# Shaping a minibinder against a bacterial NlpC/P60 protein

We begin with a minibinder of 68 residues, set against its target, a bacterial NlpC/P60 domain-containing protein. Every structure and binding effect here is a computed prediction, and nothing has been measured.

The starting design: QSARELVREFMPDLTEKDVDILSKAVEQAYKNGGRVSFDAELIDFFEKNPDAIAALKKVVLKYAAENQ

The target: MHWINNYLHKPWKAYARGTDYYDCWGLVIVVLQRHFNMTERQHLDVKSKDANAMTEAFYREIFSGNWKKQKTPENGSVAVCWKSDNGKNRVHHVGVYLTLEGGGILNARESRGVSFDHLSTFKSAFNKVEFYGKHLHSRMA

Here is the predicted structure of the unmutated complex.
Amino acid sequence: MHWINNYLHKPWKAYARGTDYYDCWGLVIVVLQRHFNMTERQHLDVKSKDANAMTEAFYREIFSGNWKKQKTPENGSVAVCWKSDNGKNRVHHVGVYLTLEGGGILNARESRGVSFDHLSTFKSAFNKVEFYGKHLHSRMA
Amino acid sequence: QSARELVREFMPDLTEKDVDILSKAVEQAYKNGGRVSFDAELIDFFEKNPDAIAALKKVVLKYAAENQ
């Protein structure tokens, strides 16, 4: 039984970091910590419905060196999902890429909680989806 | 060396407006233990200049070393 079953169908809640609720940012952090050996402490409350806050959090991860852009996703890559917001590109959603079932995104949405969405269907919801590897997370989970 | 001079050294092709944006970010980071504040103006700069993040990190580190 794959470990994602511990997350699937958990309801969405703003600022939630498990075990019973997640938001999009919270799910990514918990999954990376539990299954992809992320050791960096994450103390900042990130409001997943605030695109400016999400974008600031993204740049903090890039600037710290925690996330590096990848041409192709790997198991445990962070999917960073961009939309145009008043003529400016902002991060609206994040998830974790897994190679399971030909590749998909484990993610938490307000409308449906935690789901695993096939990559092709997932990408259509955004202007751009980029993938980022953690400095140390290339190890098998 | 001032924050403006370091920004110009590492990123020589910036407009005056962009030098001002980055210089403020460097000075704020110095005052905040090396942590950069990614306000909307700085985010907009990096949207247009995605490769400049590495250069800004070098400027922040060098400015801190020179002003210790």

The binder rests mainly on a target helix carrying Tyr59 and Phe63. Around the target's Phe63 gather the binder's Val36 and Phe38, from a loop, and Ile53, Leu56 and Lys57, from helix 4. The binder's Phe38 and Ile53 also reach the target's Tyr59, as do Ile43 and Phe46 of binder helix 3. That same helix presents Asp44 and Glu47 to a polar stretch of target strand: Lys88, Asn89 and Arg90.

Each step alters the best design so far, which we'll call the template, and is compared with it.

## The aromatic patch and the polar strand

Our first step is V36I/L56R, and association with the target is predicted to be strongly disfavored relative to the template. The binder's Val36 and Leu56 both lie against the target's Phe63, and the variant cannot be placed reliably on the target. A charge beside that ring may be costly, or the larger isoleucine may crowd the loop. We can't separate the two changes, and neither is kept.

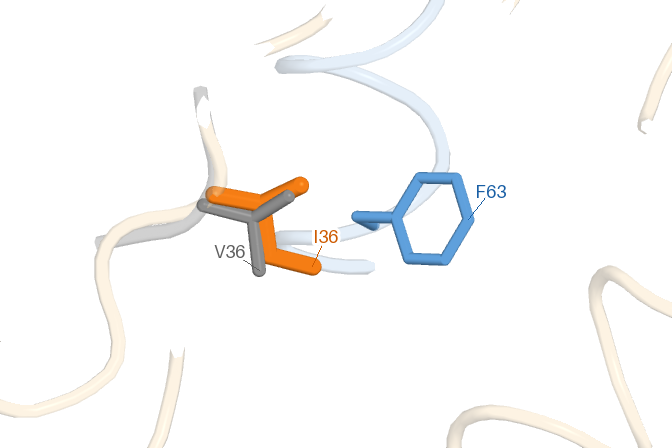
V36I beside the target's Phe63, with the old side chain in gray, the new one in orange and the target in blue. Throughout, dashed lines are the polar contacts of just the one model drawn; the text goes by what most predictions agree on, which may be fewer bonds.

Given D44Y, the variant is expected to fall short of the template in binding. The binder's Asp44 forms salt bridges with the target's Lys88 and Arg90, whereas tyrosine finds no lasting partner. The likely cost is the loss of a negative charge facing basic side chains, and we keep the aspartate.

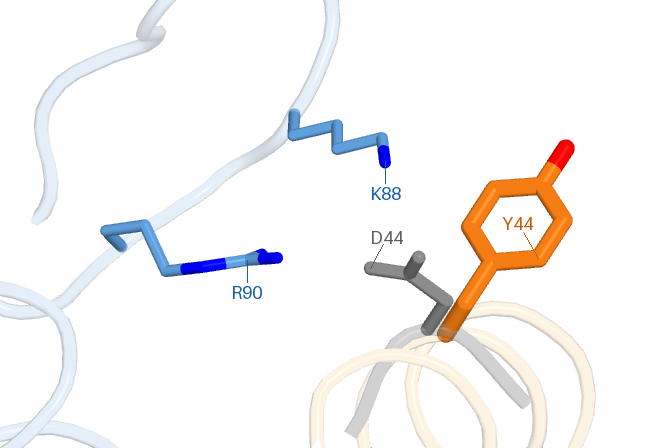
D44Y with the target's Lys88 and Arg90.

With E47K present, the binder's hold on the target is predicted to loosen sharply. Its Glu47 rests against the target's Asn89 and hydrogen-bonds to both the backbone and the side chain. With lysine, no dependable bound arrangement emerges. Lysine cannot accept hydrogen bonds as a carboxylate does, and the target's neighboring Lys88 and Arg90 may repel it. The template stands.

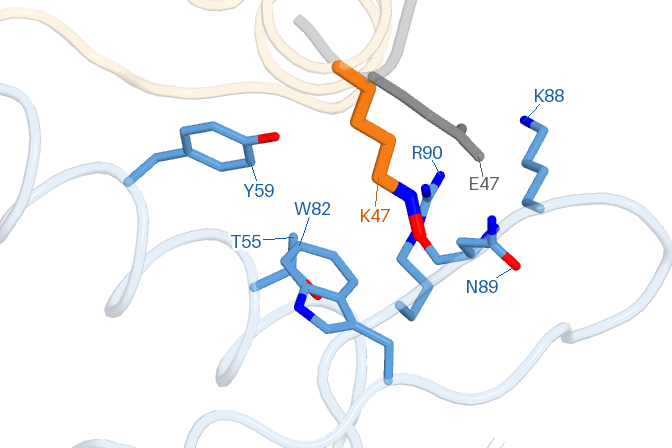
E47K among target residues including Tyr59, Lys88, Asn89 and Arg90.

Now take I43H/K57H, which in the model binds the target far worse. In the template, the binder's Ile43 nestles among the target's Thr55, Glu56, Tyr59 and Arg90, while its Lys57 lies along the target's Phe63 and hydrogen-bonds to that residue's backbone. The variant's position is too uncertain for us to read contacts. Histidine may be a poor substitute for isoleucine's shape, for lysine's reach, or for both. We drop the pair.

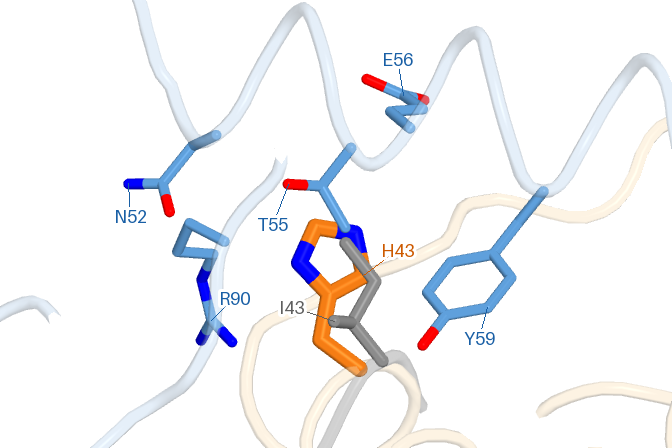
I43H with the target's Asn52, Thr55, Glu56, Tyr59 and Arg90.

The F38K/L56Q variant is predicted to bind much less avidly than the template. The binder's Phe38 spans the target's Glu56, Tyr59, Arg60 and Phe63, and the binder's Leu56 helps cover that last ring. After the changes, the model offers no trustworthy placement. Both put polar groups where hydrophobic ones sit, which probably undermines the packing, though we can't apportion the damage. We still have our starting design.

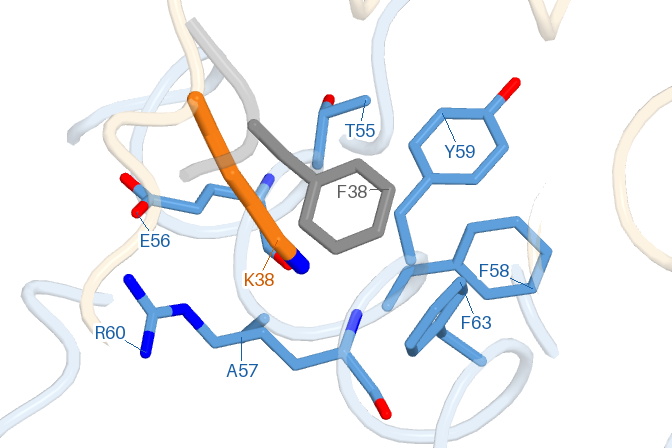
F38K, with the variant laid onto the earlier design's pose, near target residues including Glu56, Tyr59, Arg60 and Phe63.

For the binder carrying E47D, the computed association is favored over the template's. The binder's Asp47 does what glutamate does, touching the target's Asn89 and hydrogen-bonding to its backbone and side chain, so the contacts don't explain the gain. Perhaps the shorter side chain gives up less freedom when its carboxylate is pinned down. We carry E47D forward.

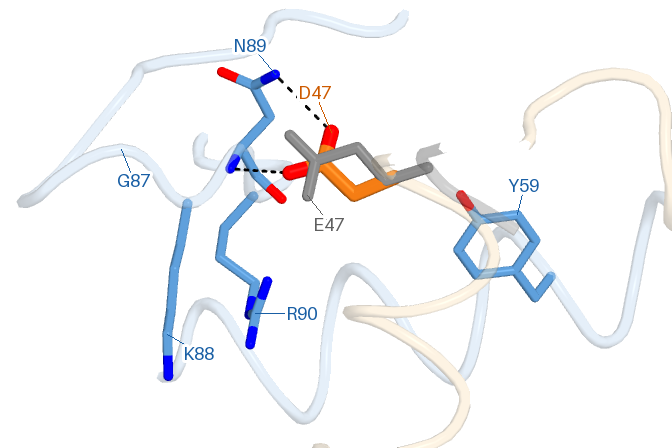
E47D with the target's Tyr59 and the stretch from Gly87 to Arg90.

## Around the target's Phe63 and Tyr59

With K57R, we expect the variant to trail the new template in binding. Arginine on binder helix 4 keeps the positive charge, the contact with the target's Phe63 and the hydrogen bond to its backbone. Nothing in those contacts accounts for the decline, although the broader guanidinium group may fit less comfortably. Lysine stays.

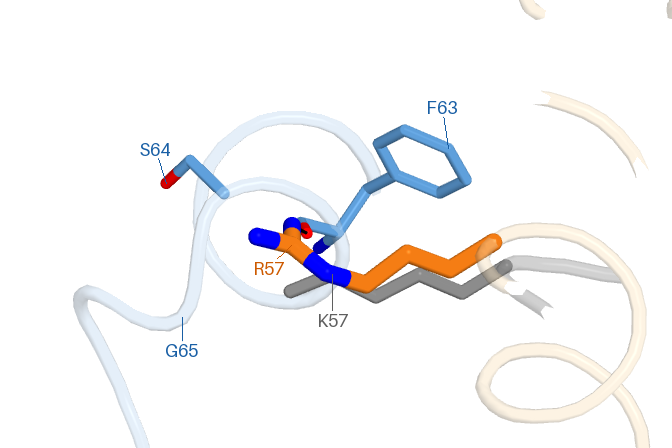
K57R beside the target's Phe63, Ser64 and Gly65.

Put in F38Y, and the modelled grip on the target weakens greatly. The ring in the binder's loop still meets the target's Glu56, Tyr59 and Arg60, but it loses Phe63. Nearby, the binder's Ile43 loses touch with the target's Glu56. Tyrosine adds only a hydroxyl, so I would infer that this site has little tolerance for extra length or polarity, and the ring shifts in response. We keep phenylalanine.

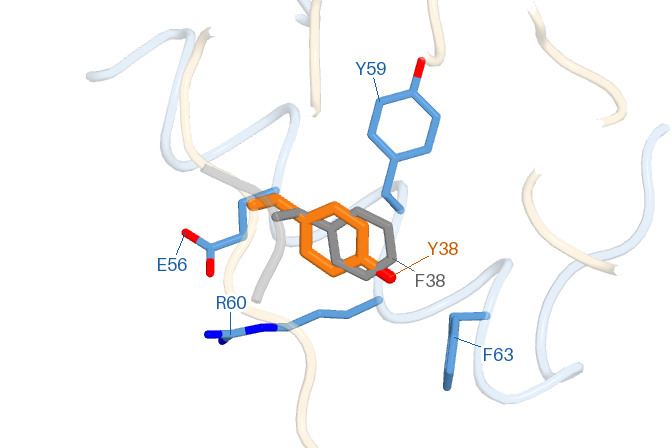
F38Y with the target's Glu56, Tyr59, Arg60 and Phe63.

With F46Q in place, the prediction is for much poorer binding. Phenylalanine and glutamine both reach from binder helix 3 to the target's Tyr59, so the contact alone doesn't tell us why. A polar amide is plausibly a poorer partner for that ring than a hydrophobic side chain, since it must shed water to sit there. The change is set aside.

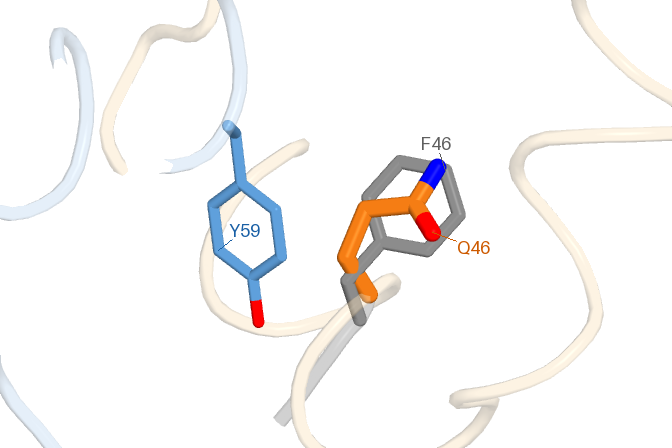
F46Q beside the target's Tyr59.

The D47E/L56I variant is expected to bind far less avidly than the template. The binder's Glu47 keeps the hydrogen bonds to the target's Asn89, but it undoes our earlier gain. Meanwhile the binder's Ile56 only grazes the target's Phe63, where leucine sits against it. Isoleucine branches closer to the backbone and may put its bulk too far from the ring, although this step doesn't isolate its share of the loss. Neither change is kept.

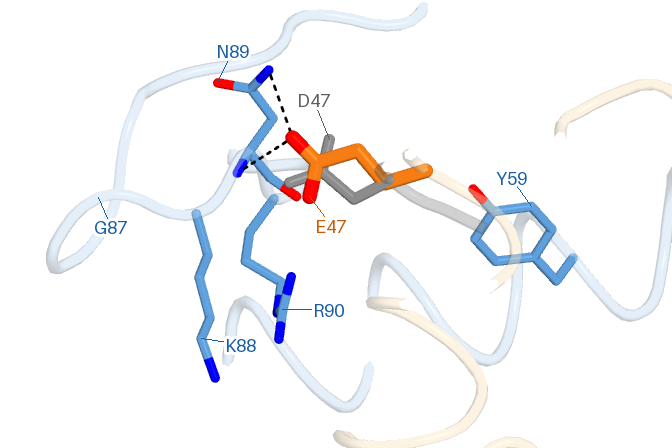
D47E with the target's Tyr59, Gly87, Lys88, Asn89 and Arg90.

For V36P/F46M, the prediction favors association over that of the template. The partners are the same as before: the binder's Pro36 lies on the target's Phe63, and its Met46 on the target's Tyr59. Any reason is therefore a guess. Proline may steady the loop, and methionine, hydrophobic where glutamine is polar, may mold itself to the tyrosine. Neither can take sole credit, but in this pairing binder position 46 needn't be aromatic. Both changes join E47D in the template.

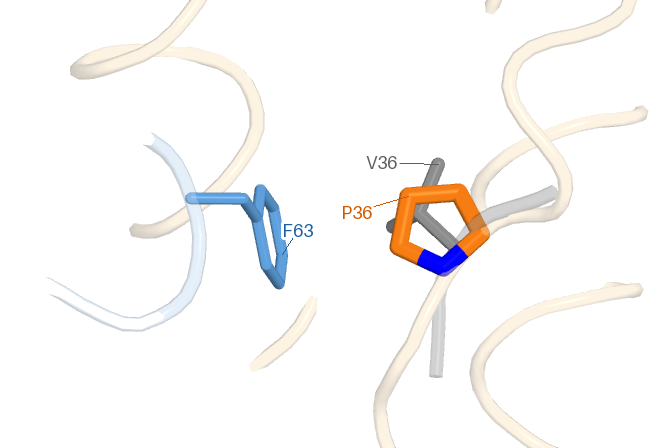
V36P beside the target's Phe63.

## Along the binder's helices 3 and 4

Given I43M, the variant is expected to roughly equal the template in binding. In the current template, the binder's Ile43 touches the target's Thr55, Tyr59 and Arg90. Methionine keeps these and extends to the target's Asn52 and Glu56. The wider reach brings no clear benefit, perhaps because a more flexible chain costs more to hold still. Isoleucine remains.

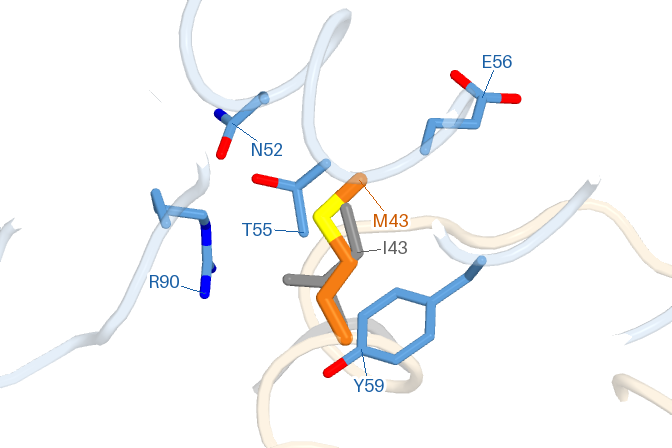
I43M among the target's Asn52, Thr55, Glu56, Tyr59 and Arg90.

Once D44Q is introduced, the binder's hold is predicted to slacken. The salt bridges from its Asp44 to the target's Lys88 and Arg90 disappear, and glutamine merely brushes those residues. Tyrosine and glutamine can both hydrogen-bond, yet neither replaces aspartate, which suggests that the charge is what counts. The template keeps its acid.

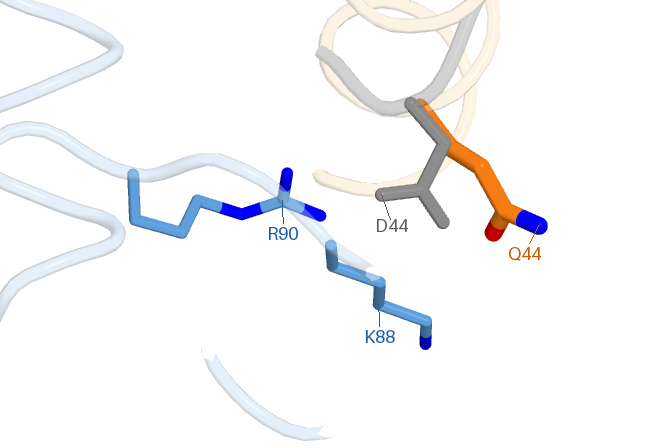
D44Q with the target's Lys88 and Arg90.

With L56F/K57R, the modelled binding is about the same as the template's. Both new side chains on binder helix 4 still lie against the target's Phe63, and arginine preserves the hydrogen bond to its backbone. Elsewhere, the binder's Asp44 now presses against the target's Lys88 as well as pairing with its charge. Since K57R alone is unfavorable on an earlier template, the changes may be offsetting each other. The pair is not adopted.

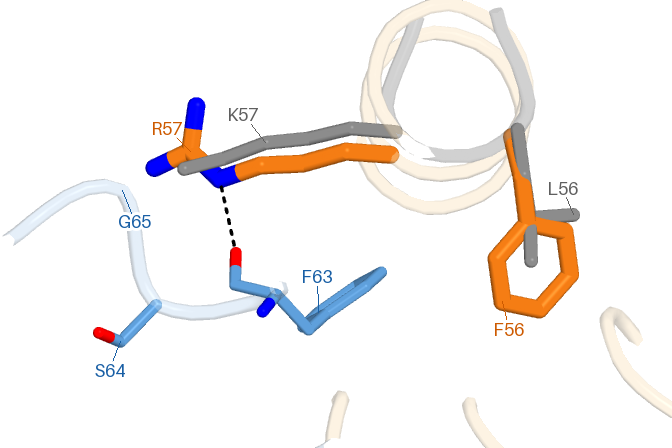
L56F/K57R beside the target's Phe63, Ser64 and Gly65.

The I43Y variant is computed to bind much less avidly than the template. Tyrosine retains isoleucine's contacts with the target's Thr55, Tyr59 and Arg90, adds Asn52 and Glu56, and hydrogen-bonds to Asn52. The binder's Arg35 also comes to rest on the target's Arg60. Those additions don't explain a loss. Since methionine is tolerated here, my inference is that a bulky, rigid ring strains the fit. We stay with isoleucine.

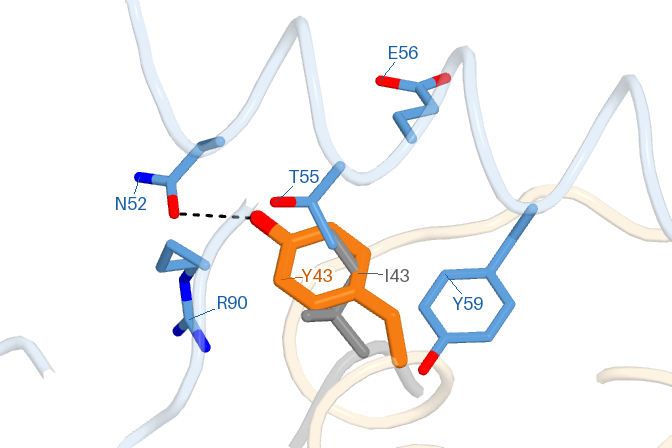
I43Y with the target's Asn52, Thr55, Glu56, Tyr59 and Arg90.

For the binder carrying L56F alone, association is predicted to be favored over the template's. Like leucine, the binder's Phe56 sits against the target's Phe63, and again the binder's Asp44 settles against the target's Lys88. A broader aromatic surface probably suits the target's ring better. This variant differs from L56F/K57R only in keeping the binder's Lys57, which supports the idea that arginine masks the benefit. We adopt L56F.

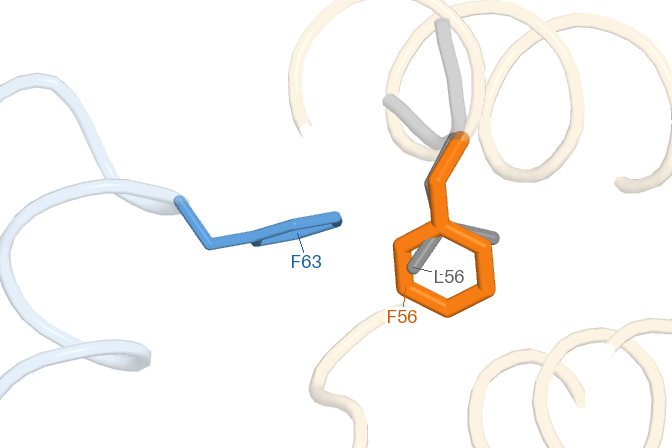
L56F beside the target's Phe63.

## The interface as a whole

That gives us the best design overall, V36P/F46M/E47D/L56F. It is predicted to bind far better than the starting design, and its interface is modelled with confidence. All the original positions still engage the target, and the binder's Val60 also touches the target's Phe63.

The final design: QSARELVREFMPDLTEKDVDILSKAVEQAYKNGGRPSFDAELIDFMDKNPDAIAAFKKVVLKYAAENQ

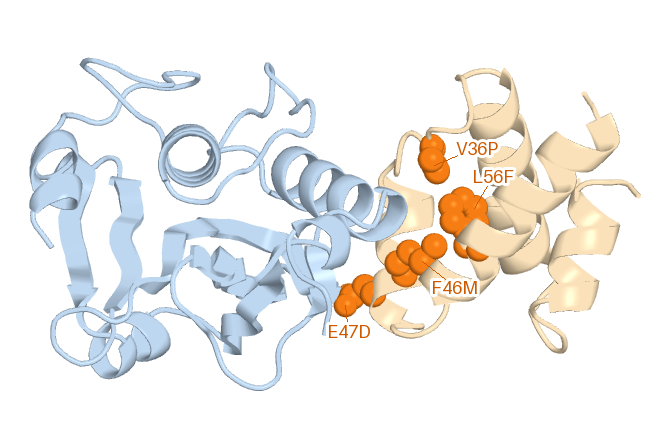
The whole final complex, with the target in pale blue, the binder in pale orange and the side chains that differ from the start as orange spheres.

So what does this target want? Over its Tyr59 and Phe63, the predictions favor a closely fitted hydrophobic cover. On the binder, that means phenylalanine at 38 and 56, isoleucine or methionine at 43, and proline at 36 together with methionine at 46. The binder's Ile53 touches both target rings, though no step tests it. At binder position 57, lysine is preferred to arginine for reaching the target's backbone.

Along the target's strand, the predictions favor acids: the binder's Asp44 for the target's Lys88 and Arg90, and aspartate over glutamate at binder position 47 for the target's Asn89.

They argue against neutralizing binder position 44, reversing the charge at 47, placing glutamine at 46, or putting tyrosine at 38 or 43. Arginine, glutamine and isoleucine at binder position 56 also look like choices to avoid, although we see each only alongside another change.